# Reshaping a nanobody against an ArsR family regulator

The target is an ArsR family transcriptional regulator from Halobacteria: MSDNAVSEEPDVADVVGLLDDEHVRSILVATSAEPLSAKELGEHCDLSVSSIYRRVDELCDCALLAERTRPRRDGHHETVYVSTLDRFELTIRDGELDWTIDRTESDPADELSRMWGQL

The starting nanobody, numbered sequentially rather than by an antibody scheme: QVQLVESGGGLVQTGDSLRLSCAASGRTSSIISLGWFRQAPGKERELVAAIASRSGVTYYADFAKGRFTISRDNAKNMLYLRMSSLKPEDTAVYYCAAIALEDDDGGKELSKYWGQGTQVTVSS

Here is the predicted structure of the unmutated complex.
Amino acid sequence: MSDNAVSEEPDVADVVGLLDDEHVRSILVATSAEPLSAKELGEHCDLSVSSIYRRVDELCDCALLAERTRPRRDGHHETVYVSTLDRFELTIRDGELDWTIDRTESDPADELSRMWGQL
Amino acid sequence: QVQLVESGGGLVQTGDSLRLSCAASGRTSSIISLGWFRQAPGKERELVAAIASRSGVTYYADFAKGRFTISRDNAKNMLYLRMSSLKPEDTAVYYCAAIALEDDDGGKELSKYWGQGTQVTVSS
């Protein structure tokens, strides 16, 4: 698909279906605090790396996770993921369903501050 | 459960430095972020600084930038706040806090834990 993702939002049904998964919610919560690799997510969530990749792929497709590169101590680089979901709103009023996704900036320090403010 | 115990508060003069410590115990492996808050008399509790458990990313409130340093010793489960160039307006009770990712029936959930606080008083 050409660059339609820049101007399109994911379907509300896809987002709701993803958020219903407890492991998806755990991945989003953990990566909202700091960038994490698939291996680190597997440790945090008690899931196999293959189970993490399946969910991460779906989350990236919906633009709820972003990929980053992090240097390793052995000189190689690894893929890490960061949550971009700040707020999901679903409103039902006067016979209409409206929904919005607010996304965070990529600045890890700002995301850390927001996490503490929301609790 | 996570337990937090602060120490290092006291009475100091304007311009002095002071290091606060916080010992974490219990289920410390569940901690994803640690932070310091403060509350002056008659004011709301406010975030001073925070640090992410694994990445070490830090955040500082504007009033703390350049004067305060948050740091962590993972081996000892200790969190520190080094405060320098202290001013009378820094007078407050300082609280250690932790955010932990914990299990519940619906998956993982964030929980916040607080210490009991340590008083810092900066005289003119």

Every structure and outcome here is a computed prediction, untested by experiment.

## 1. Position 33

Will Ser33 to Phe, in CDR1, let the binder engage the target more strongly? The starting design has no reliable placement, so the serine's contacts are unknown.

No, less strongly, by prediction. The aromatic variant cannot be placed either, which leaves the loss unexplained. The starting design remains the running best.

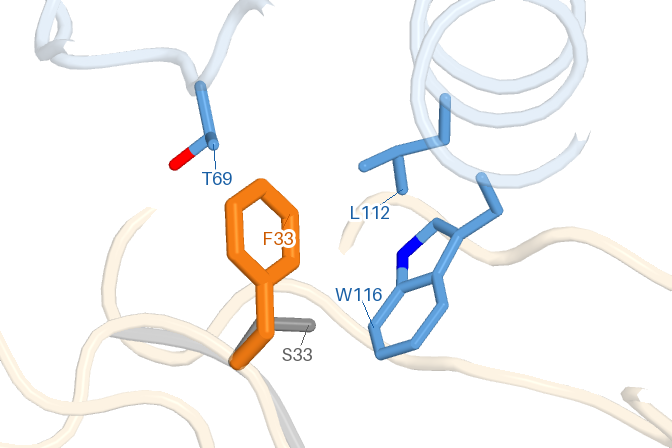
Ser33 to Phe near target Thr69, Leu112 and Trp116, with the old side chain gray, the new one orange and target residues blue. Only one of the repeated predictions is pictured each time, with dashes for its possible hydrogen bonds; the discussion ignores those that don't recur across predictions.

## 2. Positions 101, 105 and 107

Gain, loss or no change from Leu101 to Ile, Asp105 to Tyr and Gly107 to Ser, all in CDR3 and without known partners?

Essentially no predicted change. Trading an acid for a ring, alongside two modest substitutions, leaves the binding geometry unresolved, and none is kept.

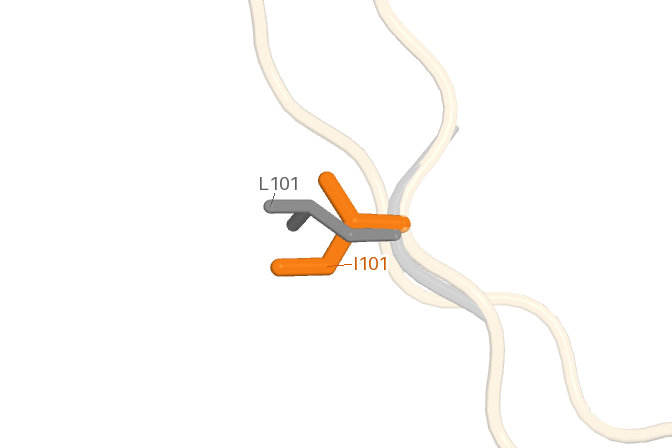
Leu101 to Ile, with no target residue close enough to draw.

## 3. Positions 54, 97 and 101

What happens to binding when the still unplaced binder carries Arg54 to Glu in CDR2, plus Ala97 to Gln and Leu101 to Met in CDR3?

Predicted binding deteriorates, and the design is dropped. The charge reversal may suit this acidic target poorly, but there is no trustworthy complex to support that inference.

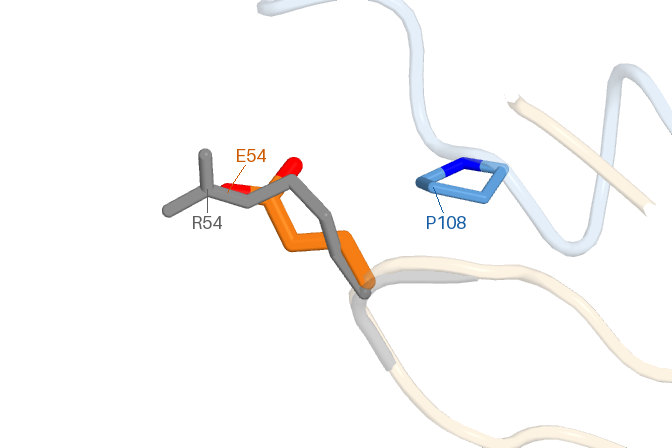
Arg54 to Glu near target Pro108.

## 4. Positions 57, 58 and 101

Will Val57 to Ile and Thr58 to Ile in CDR2, with Leu101 to Arg in CDR3, strengthen engagement? Again the old contacts are unknown.

Yes, predicted binding is stronger, and this becomes the running best. The binder now has a defined placement: its Ile57 rests against target Pro108 and Ala109, its Ile58 grazes target Ala109, and its Arg101 has no consistent partner. Added hydrophobic surface and positive charge could both contribute.

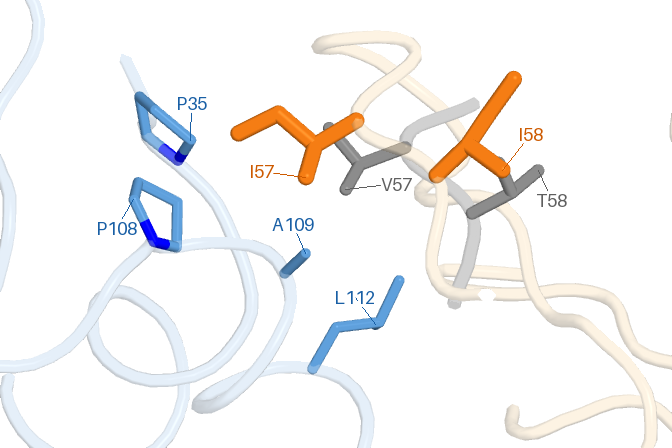
Val57 to Ile and Thr58 to Ile near target Pro108, Ala109 and Leu112.

## 5. Positions 32, 106 and 110

Binder Ile32 in CDR1 touches target Met115. In CDR3, Leu110 touches target Leu119, while binder Gly106 has no regular partner. Gain, loss or no change from Ile32 to Gln, Gly106 to Lys and Leu110 to Thr?

A predicted loss, so the running best stands. The placement becomes uncertain, perhaps because two hydrophobic contacts go with nothing to replace them.

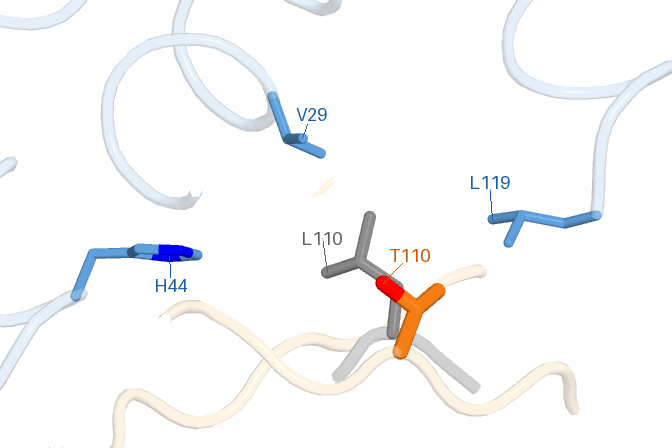
Leu110 to Thr, overlaid on the earlier pose near target Val29, His44 and Leu119.

## 6. Positions 54 and 107

What happens to binding with Arg54 to Asn and Gly107 to Phe, where neither old residue holds a lasting contact?

It probably stays level in the model, and neither is kept. The binder shifts, setting Asn54 against target Asp61 and Phe107 against target Lys39. Binder Arg101 forms a salt bridge with target Glu67, and binder Lys108 meets target Tyr53 and Asp57. Extra contacts need not mean a better design.

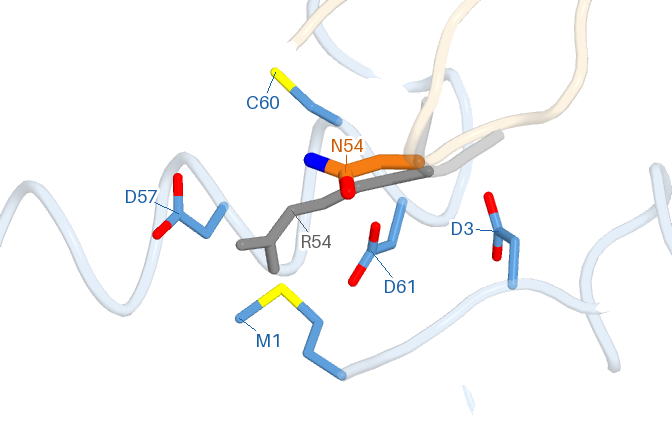
Arg54 to Asn near target Asp57, Cys60 and Asp61.

## 7. Positions 54, 99 and 110

Binder Arg54 lacks a steady partner, Ile99 in CDR3 lies against target Met115, Trp116 and Leu119, and binder Leu110 also meets that leucine. Will Arg54 to Tyr, Ile99 to Leu and Leu110 to Arg strengthen engagement?

Yes, in prediction, and all three enter the running best. The binder sits differently, with Tyr54 against target Asp14, Asp61 and Cys62 and a backbone hydrogen bond to Asp61. Binder Leu99 retains target Met115 and Trp116, and binder Arg110 forms a salt bridge with target Glu67. Ring packing and charge pairing plausibly help, though their shares cannot be separated.

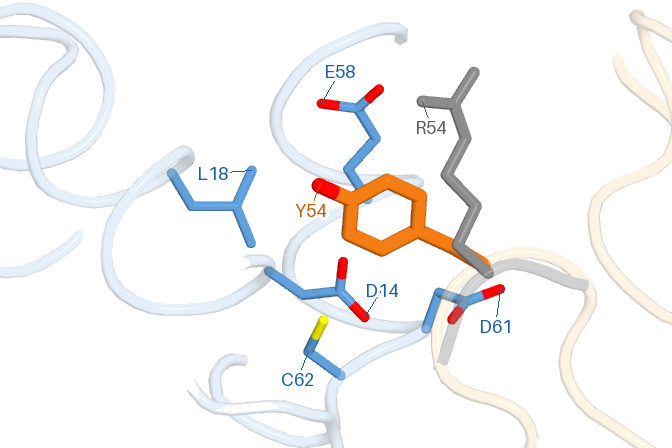
Arg54 to Tyr near target Asp14, Glu58, Asp61 and Cys62.

## 8. Positions 34, 55 and 99

Binder Leu34 in CDR1 grazes target Trp116, and binder Leu99 covers target Met115 and Trp116. In CDR2, Ser55 touches target Pro10 and Cys62 and hydrogen-bonds to target Asp61. Gain, loss or no change from Leu34 to Glu, Ser55 to Thr and Leu99 to Asp?

A large predicted loss, with no dependable complex, so none is kept. Acids beside a hydrophobic patch are likely costly, and threonine's methyl may crowd the serine's site.

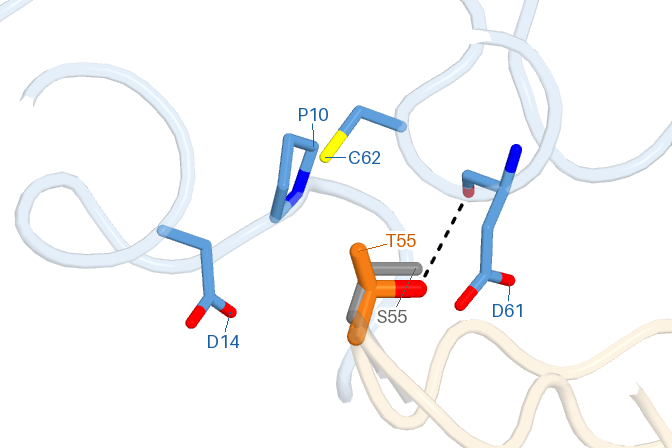
Ser55 to Thr near target Pro10, Asp61 and Cys62.

## 9. Positions 32, 33 and 106

Binder Ile32 now touches target Asp57, binder Ser33 hydrogen-bonds to target Trp116, and binder Gly106 skims target Val49, Ser50 and Tyr53. What happens to binding with Ile32 to Trp, Ser33 to Val and Gly106 to Leu?

It is expected to deteriorate sharply, and the design is discarded. The binder loses its defined position, possibly because valine lacks serine's hydroxyl and tryptophan needs much more room.

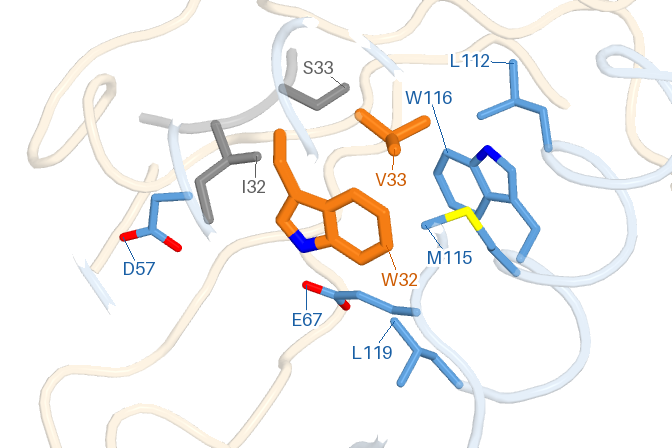
Ser33 to Val and Ile32 to Trp near target Asp57, Met115 and Trp116.

## 10. Position 56

Gly56 in CDR2 only brushes target Ser7. Will Gly56 to Pro let the binder engage more strongly?

Yes, more strongly in the model, and this lone substitution joins the running best. The proline ring lies along target Glu8, Glu9 and Pro10, and binder Ile57 gains target Leu112. Binder Tyr54 trades target Asp14 and Cys62 for Glu58, while binder Ser55 loses a backbone hydrogen bond to target Asp61. New packing and a stiffer loop probably outweigh those losses.

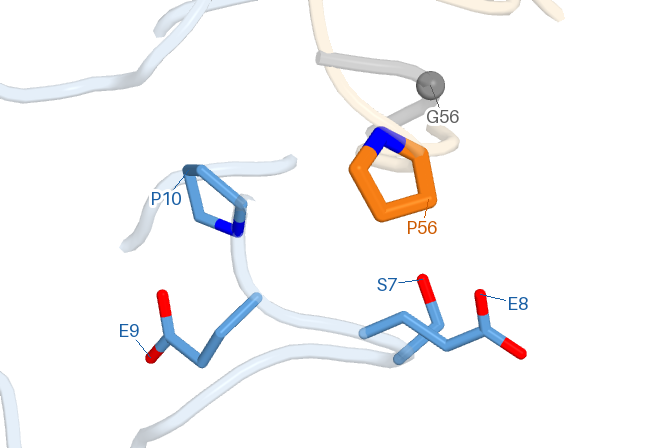
Gly56 to Pro beside target Ser7, Glu8, Glu9 and Pro10.

## 11. Positions 50, 97 and 101

Ala50 in CDR2 and Ala97 in CDR3 both meet target Trp116, the former also touching target Leu112. Binder Arg101 leans on target Tyr53 and forms a salt bridge with target Asp57. Gain, loss or no change from Ala50 to Ser, Ala97 to Ile and Arg101 to Thr?

A large predicted loss, and the running best holds. No reliable arrangement emerges. Threonine cannot make the salt bridge, and polarity or bulk may spoil the tryptophan's pocket.

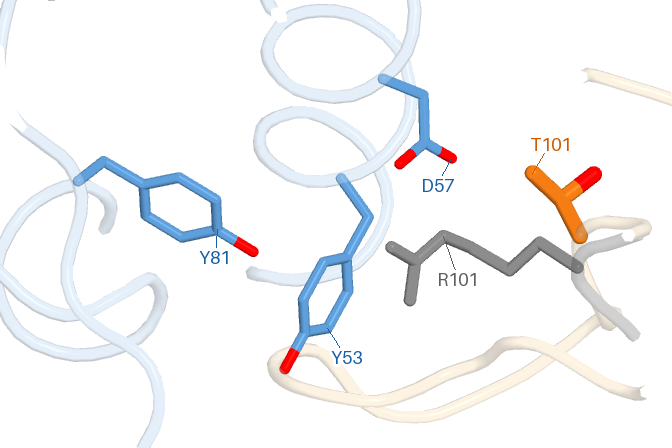
Arg101 to Thr, overlaid on the earlier pose near target Tyr53, Asp57 and Tyr81.

## 12. Positions 56, 57 and 101

Binder Pro56 lines target Glu8 through Pro10, binder Ile57 nestles among target Cys62, Ala63, Pro108 and Leu112, and binder Arg101 holds target Tyr53 and Asp57. What happens to binding with Pro56 to Ser, Ile57 to Val and Arg101 to Leu?

Predicted binding deteriorates greatly, so nothing carries forward. In the shifted binder, Ser56 has no stable partner, Val57 keeps only target Pro108 and Leu112, and binder Leu101 touches target Pro71. Binder Ala52 and Ser53 also release target Asp61. Reduced packing and the missing salt bridge likely both matter.

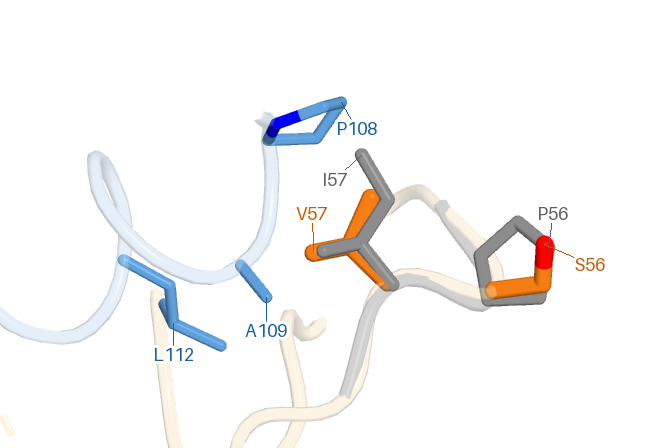
Ile57 to Val and Pro56 to Ser, with target Pro108, Ala109 and Leu112.

## 13. Positions 32, 54 and 57

Binder Ile32 touches target Asp57, binder Tyr54 meets target Glu58 and Asp61, and binder Ile57 fills the hollow by target Leu112. Will Ile32 to Val, Tyr54 to Ser and Ile57 to Asn strengthen engagement?

No, predicted binding is far weaker, and the design is set aside. Its placement is unclear, plausibly because two side chains shrink and a polar amide enters a hydrophobic site.

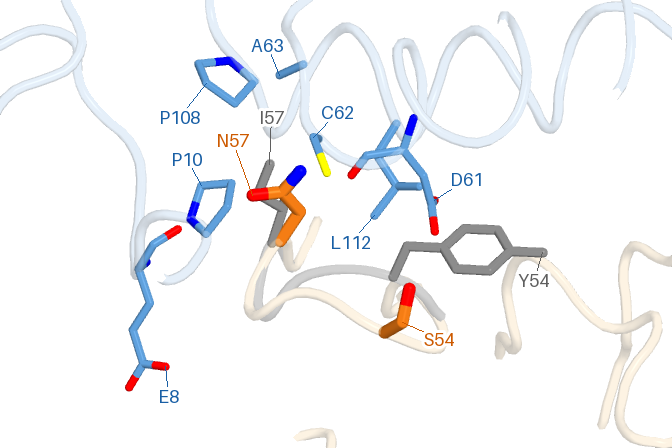
Ile57 to Asn and Tyr54 to Ser, overlaid on the earlier pose near target Asp61, Cys62 and Leu112.

## 14. Positions 58 and 106

Binder Ile58 skims target Ser7, Ala109 and Leu112, and binder Gly106 brushes target Ser50. Gain, loss or no change from Ile58 to Thr and Gly106 to Met?

A predicted gain, making this the running best. The restored threonine makes the same faint contacts, and methionine finds no steady partner, so the contacts do not explain the improvement.

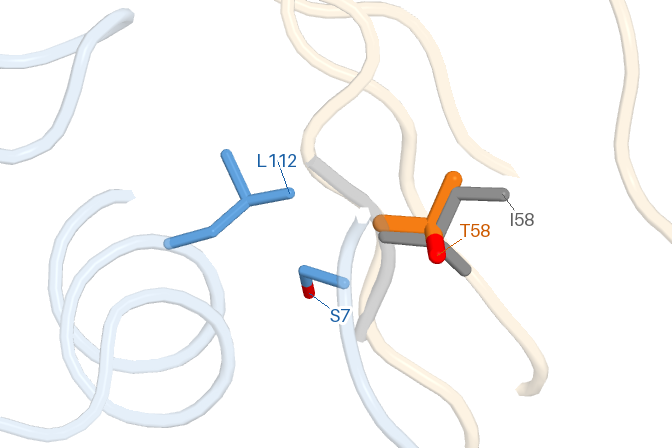
Ile58 to Thr near target Ser7 and Leu112.

## 15. Positions 97, 101 and 112

In CDR3, Ala97 touches target Trp116 and Arg101 holds target Tyr53 and Asp57. Binder Lys112 lies against target Trp116 and Leu119, hydrogen-bonding to the tryptophan's backbone. What happens to binding with Ala97 to Leu, Arg101 to Met and Lys112 to Val?

It is expected to fall steeply, and none is kept. The complex becomes ill defined, perhaps because two positive anchors vanish while leucine crowds the tryptophan.

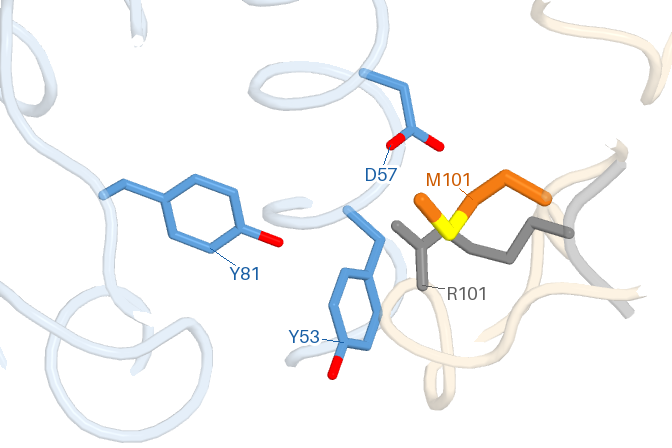
Arg101 to Met, overlaid on the earlier pose near target Tyr53, Asp57 and Tyr81.

## 16. Positions 35, 55 and 57

Gly35 in CDR1 grazes target Trp116, binder Ser55 hydrogen-bonds to the backbone of target Asp61, and binder Ile57 sits between target Cys62 and Leu112. Will Gly35 to Asp, Ser55 to Ala and Ile57 to Leu strengthen engagement?

No, modelled binding is much weaker, and the running best stays. There is no convincing placement. An acid near the tryptophan, a lost hydroxyl or altered branching could each be responsible.

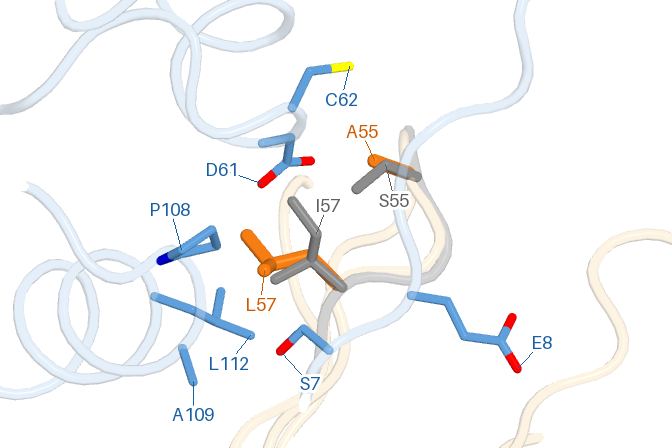
Ile57 to Leu and Ser55 to Ala, overlaid on the earlier pose near target Asp61, Cys62 and Leu112.

## 17. Positions 52, 54 and 55

In CDR2, Ala52, Tyr54 and Ser55 all engage target Asp61. Gain, loss or no change from Ala52 to Pro, Tyr54 to Leu and Ser55 to Arg?

A large predicted loss, and the design is dropped. The binder cannot be reliably positioned. Proline here may distort the loop, and arginine may be too large for the serine's site.

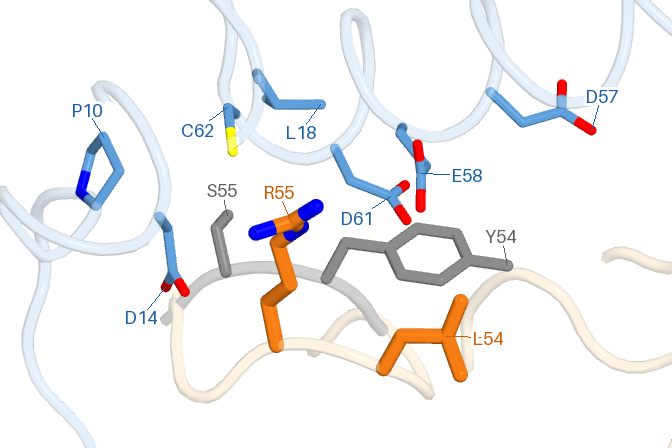
Ser55 to Arg and Tyr54 to Leu near target Pro10, Glu58, Asp61 and Cys62.

## What this target wants

The overall best is design 14, predicted to bind far better than the start and with a well-defined interface. It carries Arg54 to Tyr, Gly56 to Pro, Val57 to Ile, Ile99 to Leu, Leu101 to Arg, Gly106 to Met and Leu110 to Arg.

Its sequence: QVQLVESGGGLVQTGDSLRLSCAASGRTSSIISLGWFRQAPGKERELVAAIASYSPITYYADFAKGRFTISRDNAKNMLYLRMSSLKPEDTAVYYCAALAREDDDMGKERSKYWGQGTQVTVSS

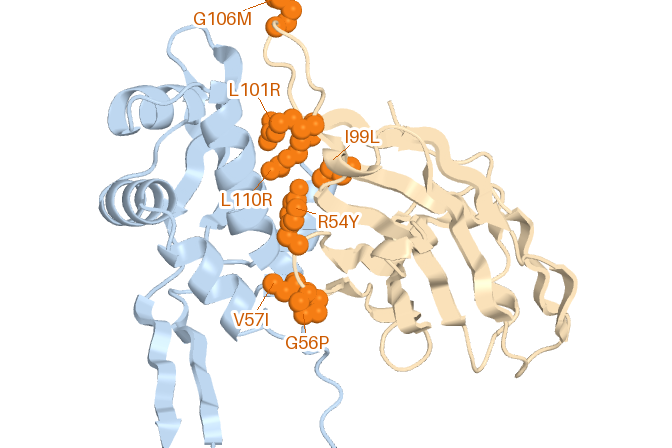
The final complex, with the target pale blue, the binder pale orange and side chains that differ from the start as orange spheres.

The predictions favor a snug pocket around target Trp116. The binder builds it from small Ala50 and Ala97, hydrophobic Phe37 and Leu99, and hydrogen-bonding Ser33 and Lys112.

They also favor a CDR2 fitted around target Asp61, with aromatic Tyr54 and small, polar Ser55. That loop sets rigid Pro56 against target Glu8 through Pro10, and branched Ile57 against target Cys62, Ala63, Pro108 and Leu112. In CDR3, positive Arg101 and Arg110 pair with target Asp57, and Arg110 also reaches target Glu67.

Only the proline's benefit is isolated, so the other preferences are inferred from contacts and grouped substitutions. With that caution, the predictions favor keeping acids and extra bulk away from the tryptophan, avoiding smaller or polar replacements for binder Ile57, and preserving the positive charges that face the target's acids.